# Editing a nanobody against Steinernema major sperm protein

Target, major sperm protein from Steinernema: MTISLTAEPTQLDIQASGGSYEVLLTNTGSERLTFKVKCNNNAFYTFKPVFGIIGVGQQKKVEVTRLYGGVSTDKMAIHYLPAPIGVYDPAEPFKQAKTFGAMPSIVDVNITAGENAIKSPDVANQNSYVPTMYDKPV

Starting nanobody, numbered sequentially along the chain: QVQLVESGGGLVQPGRSLRLSCAASGYDVELYGSAWYRQAPGKQRELVASIFGDDSTYYADSVKGRFTISRDNGKNTVYLQMNSLKPEDTAVYYCNVGGRTYWGQGTQVTVSS

Nothing here is measured in a lab: every structure and every effect on binding is a computed prediction.

## CDR2 and the target's 98–101 stretch

Trial 1, S50A, is expected to weaken binding sharply. In the starting design, the binder's S50 in CDR2 rests against the target's G101 and hydrogen-bonds to its backbone. Alanine lacks the hydroxyl for that bond, which may be why the variant has no reliable modelled position on the target.

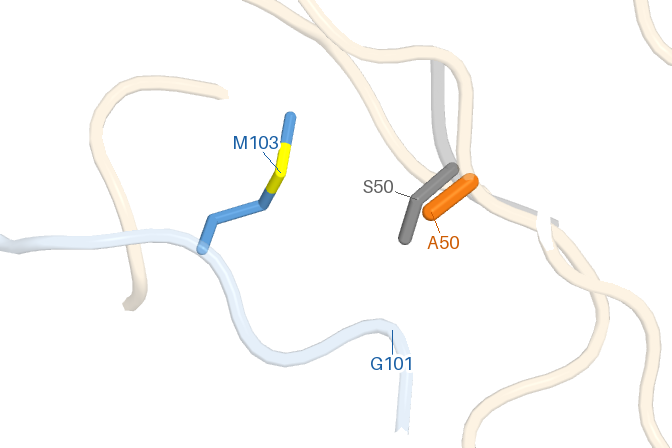
S50A near the target's G101 and M103, with the old side chain gray, the new one orange and target residues blue. Throughout, dashed lines are the polar contacts of just the one model drawn; only those that persist from model to model count as bonds in the text.

In trial 2, S56R is predicted to bind far worse than the best design so far, still the starting one. The binder's S56 only grazes the target's K98, and with arginine the docking becomes uncertain. A long, positive side chain beside a lysine plausibly brings repulsion and crowding.

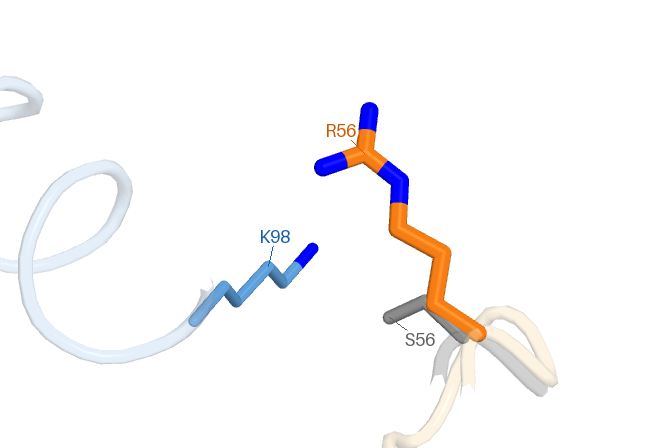
S56R beside the target's K98.

With D54S in place for trial 3, the modelled binder falls well short of the best design so far. The binder's D54 forms a salt bridge with that same K98. Neutral serine cannot replace the charge pairing, and no dependable complex emerges.

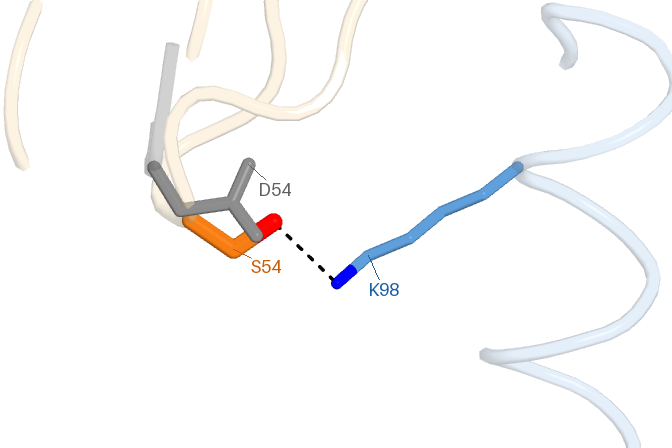
D54S and the target's K98.

For trial 4's Y58D variant, predicted affinity declines steeply. The binder's Y58 lays its ring across the target's T99, F100 and G101, whereas the aspartate variant cannot be placed with confidence. A small, charged group is presumably a poor cover for this uncharged surface.

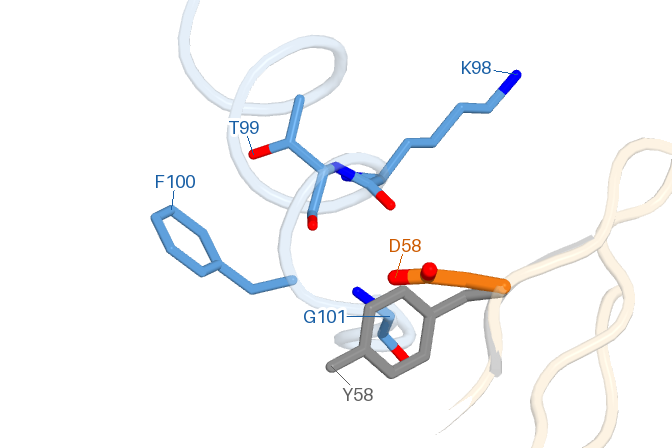
Y58D, laid onto the earlier design's pose, with the target's K98, T99, F100 and G101.

Trial 5, D54Y+Y58W+G98E, is expected to weaken binding greatly. It removes the acid that pairs with the target's K98, enlarges the ring over T99 to G101, and adds a charge in CDR3, where the binder's G98 brushes the target's P104 and I106. The resulting pose is unreliable, and the blame cannot be divided among the edits.

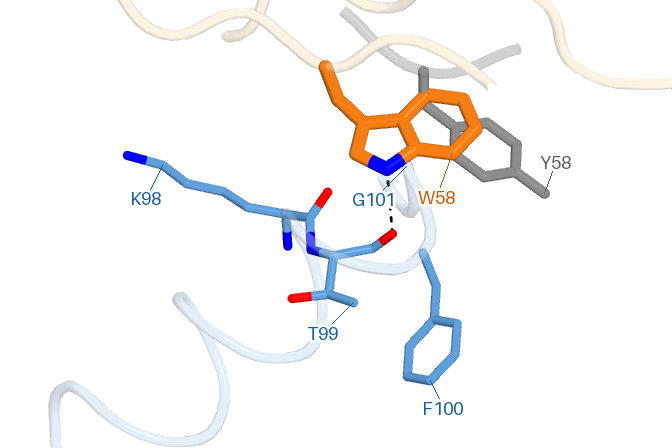
Y58W with the target's K98, T99, F100 and G101.

## CDR1, CDR2 and the target's strands

Against the best design so far, trial 6's Y32R+S50T+D54G is predicted to bind much worse. The binder's Y32, in CDR1, lies against the target's K75, A77, I106 and D108 and hydrogen-bonds to D108. Replacing it while also altering the contacts with G101 and K98 leaves no trustworthy complex. Any of these edits could be responsible, and the starting design stays.

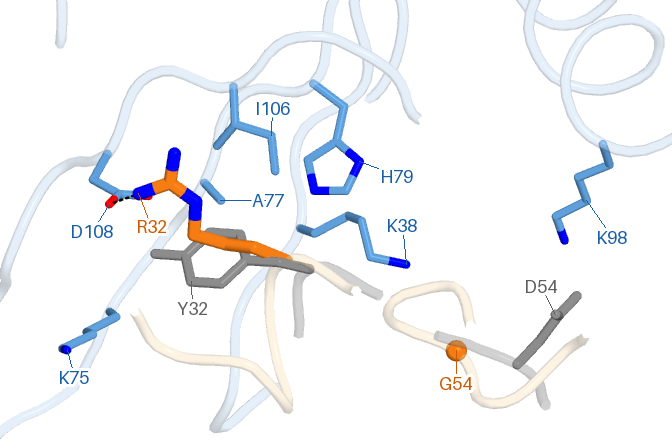
Y32R and D54G with the target's K38, K75, A77, H79, K98, I106 and D108.

With G53D in trial 7, the modelled binder outperforms the best design so far by a wide margin. The binder's G53 hardly reaches the target's K38. Aspartate forms salt bridges with K36 and K38 and fits against K38 and H79, so the gain likely comes from giving neighbouring strand lysines a negative partner. D53 is carried forward.

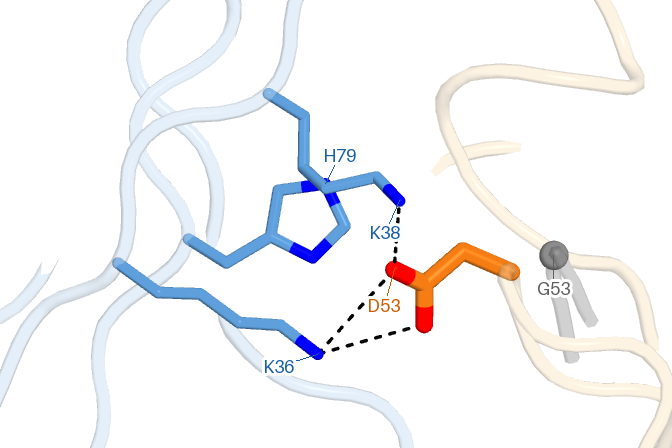
G53D with the target's K36, K38 and H79.

For trial 8's G33S variant, predicted affinity improves. Glycine at this CDR1 position only skims the target's M103, while serine sits against it, and the binder's A35 and N96 now touch it too. The binder's L31 loses A77 and its F52 loses M103, but a snugger seat for the methionine seems to outweigh that. S33 is kept.

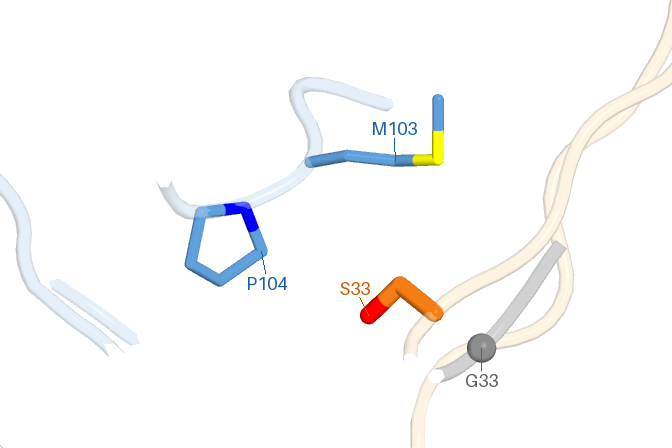
G33S beside the target's M103 and P104.

Trial 9, Y32W, is expected to weaken binding. Tryptophan keeps the contacts with the target's I106 and D108, hydrogen bond included, but gives up A77, while the binder's F52 picks up P104. The larger ring may fit this strand surface less closely, so tyrosine stays.

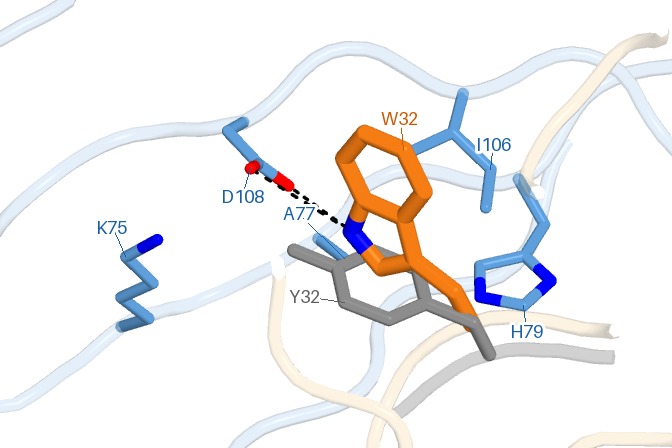
Y32W with the target's K75, A77, H79, I106 and D108.

## Both sides of the target's 97–104 segment

Relative to the best design so far, D54T in trial 10 is predicted to bind worse. Threonine touches and hydrogen-bonds to the target's K98, and the binder's F52 and S56 gain contacts with A97 and K98 respectively. These apparently do not make up for the lost salt bridge.

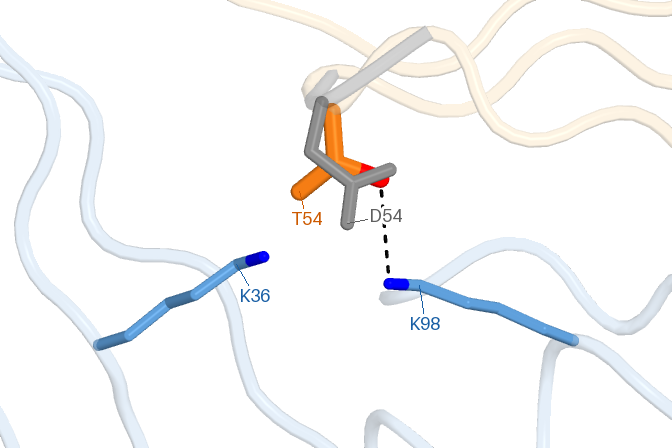
D54T with the target's K36 and K98.

With D28E+Y32W+T101Q in trial 11, the modelled binder underperforms the best design so far. In CDR1, the binder's D28 hydrogen-bonds to the target's N40, whereas E28 leans on K75. W32 again misses A77, though the binder's L31 regains it, and CDR3 position 101 has no lasting contact either way. Y32W could account for the decline, but the others are not tested alone.

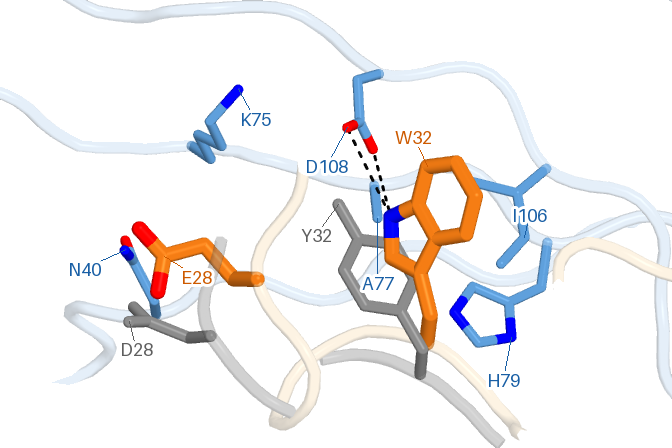
Y32W and D28E with the target's N40, K75, A77, H79, I106 and D108.

For trial 12's Y32W+F52Y+Y102E variant, predicted affinity rises. The binder's F52 touches the target's K98 and G101. Tyrosine keeps those, extends to A102 and P104, and hydrogen-bonds to the backbone of G101 and A102. W32 behaves as before, with L31 recovering A77, while the binder's N96 lets go of M103. CDR3 position 102 stays clear of the target.

The new backbone bonds are the likeliest explanation, though this trial cannot separate the edits. All three are carried forward.

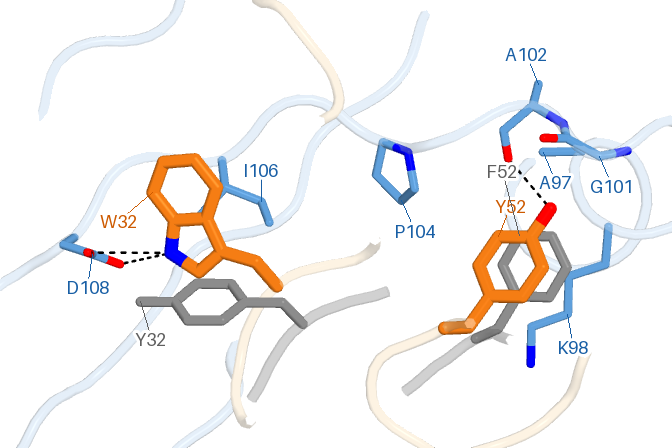
F52Y and Y32W with the target's A97, K98, G101, A102, P104, I106 and D108.

Trial 13, Y52F, is expected to weaken binding. Phenylalanine touches the same target residues, K98, G101, A102 and P104, but makes no backbone hydrogen bonds. Since only the hydroxyl is removed, this points to its value in this design.

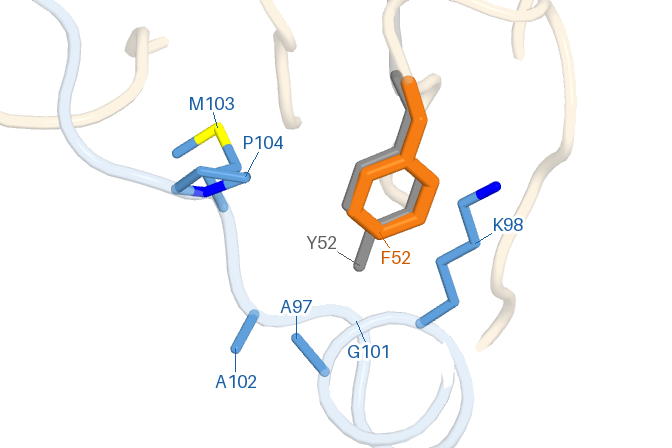
Y52F with the target's A97, K98, G101, A102, M103 and P104.

Compared with the best design so far, D54E in trial 14 is predicted to bind far worse. Glutamate still forms the salt bridge with the target's K98, so the contacts do not explain the drop. Taken with the serine and threonine results, it suggests that the position needs aspartate's short reach as well as its charge.

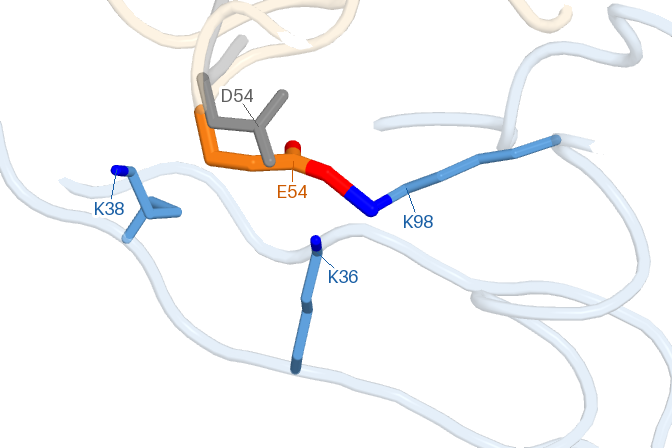
D54E with the target's K36, K38 and K98.

With D28E+S33G+Y52F in trial 15, the modelled binder roughly matches the best design so far. The binder's D28, which by now forms a salt bridge with the target's K75, gives way to a glutamate that touches K75 and hydrogen-bonds to N40. G33 scarcely meets M103, and the binder's framework Y37 loses it. F52 lacks the backbone bonds but now reaches M103.

A tie is surprising when two helpful edits are undone. Perhaps the phenylalanine uses room freed by glycine, or E28 compensates. None of these edits is kept.

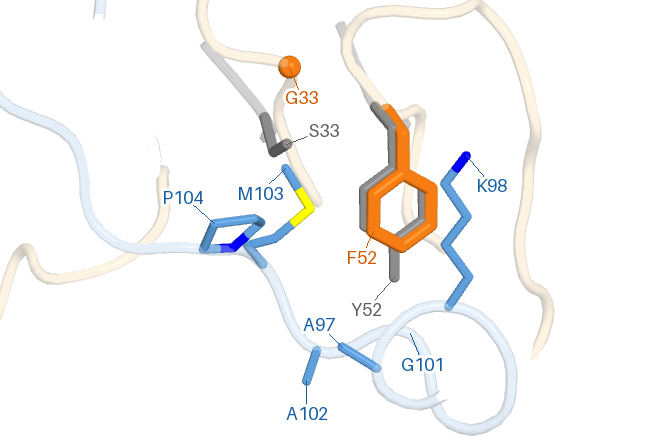
Y52F and S33G with the target's A97, K98, G101, A102, M103 and P104.

For trial 16's Y52F+D55G+T101Q variant, predicted affinity declines. F52 loses the bonds to the target's G101 and A102 backbone, along with the P104 contact. Binder positions 55 and 101 have no steady contact before or after. The result agrees with Y52F alone and says little about the other edits.

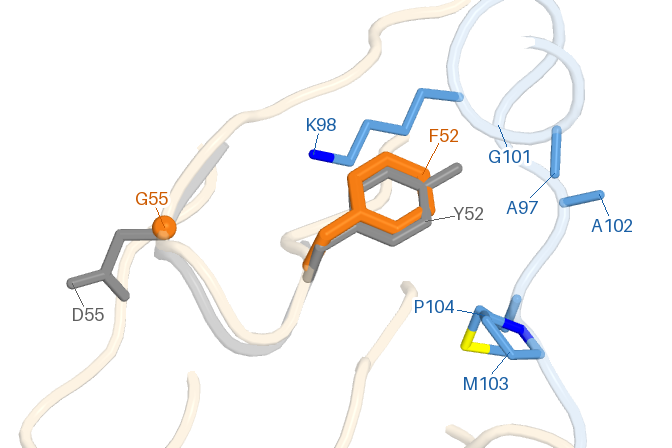
Y52F and D55G with the target's A97, K98, G101, A102, M103 and P104.

## The whole interface

The best design overall comes from trial 12 and carries Y32W+G33S+F52Y+G53D+Y102E. It is predicted to bind far better than the start, with a confidently modelled interface.

Its sequence: QVQLVESGGGLVQPGRSLRLSCAASGYDVELWSSAWYRQAPGKQRELVASIYDDDSTYYADSVKGRFTISRDNGKNTVYLQMNSLKPEDTAVYYCNVGGRTEWGQGTQVTVSS

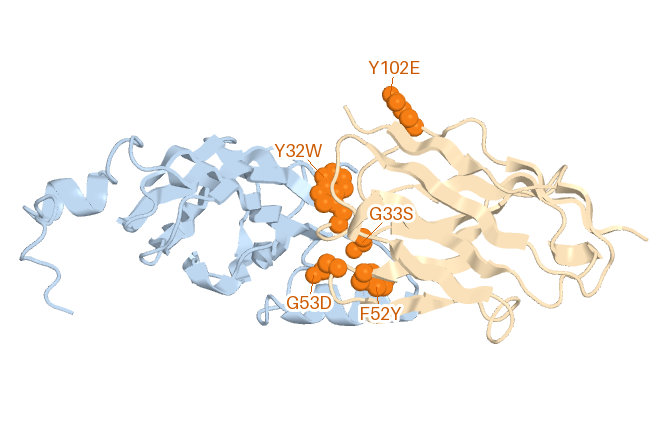
The final complex, with the target pale blue, the binder pale orange and side chains that differ from the start as orange spheres.

The predictions favor a binder that meets this target's lysines with short acids: D53 for K36 and K38, and D54 for K98. D28 also pairs with K75, though its importance is untested alone.

Along the target's 99–104 stretch, they favor hydroxyls that reach exposed backbone, from S50 and Y52, and the ring of Y58 over T99 to G101. A small serine at binder position 33 helps seat the target's M103, at least while F52 is present.

On the target's strands, the binder's L31 hydrogen-bonds to H79 through its backbone, and an aromatic residue at 32 covers I106 and bonds to D108. Tyrosine does better there in the only direct comparison, so neither W32 nor the non-contacting E102 is an established gain.

The predictions argue against neutralizing or lengthening D54, putting arginine at 56 beside the target's K98, replacing Y58 with aspartate, or simply stripping the hydroxyl from 50 or 52.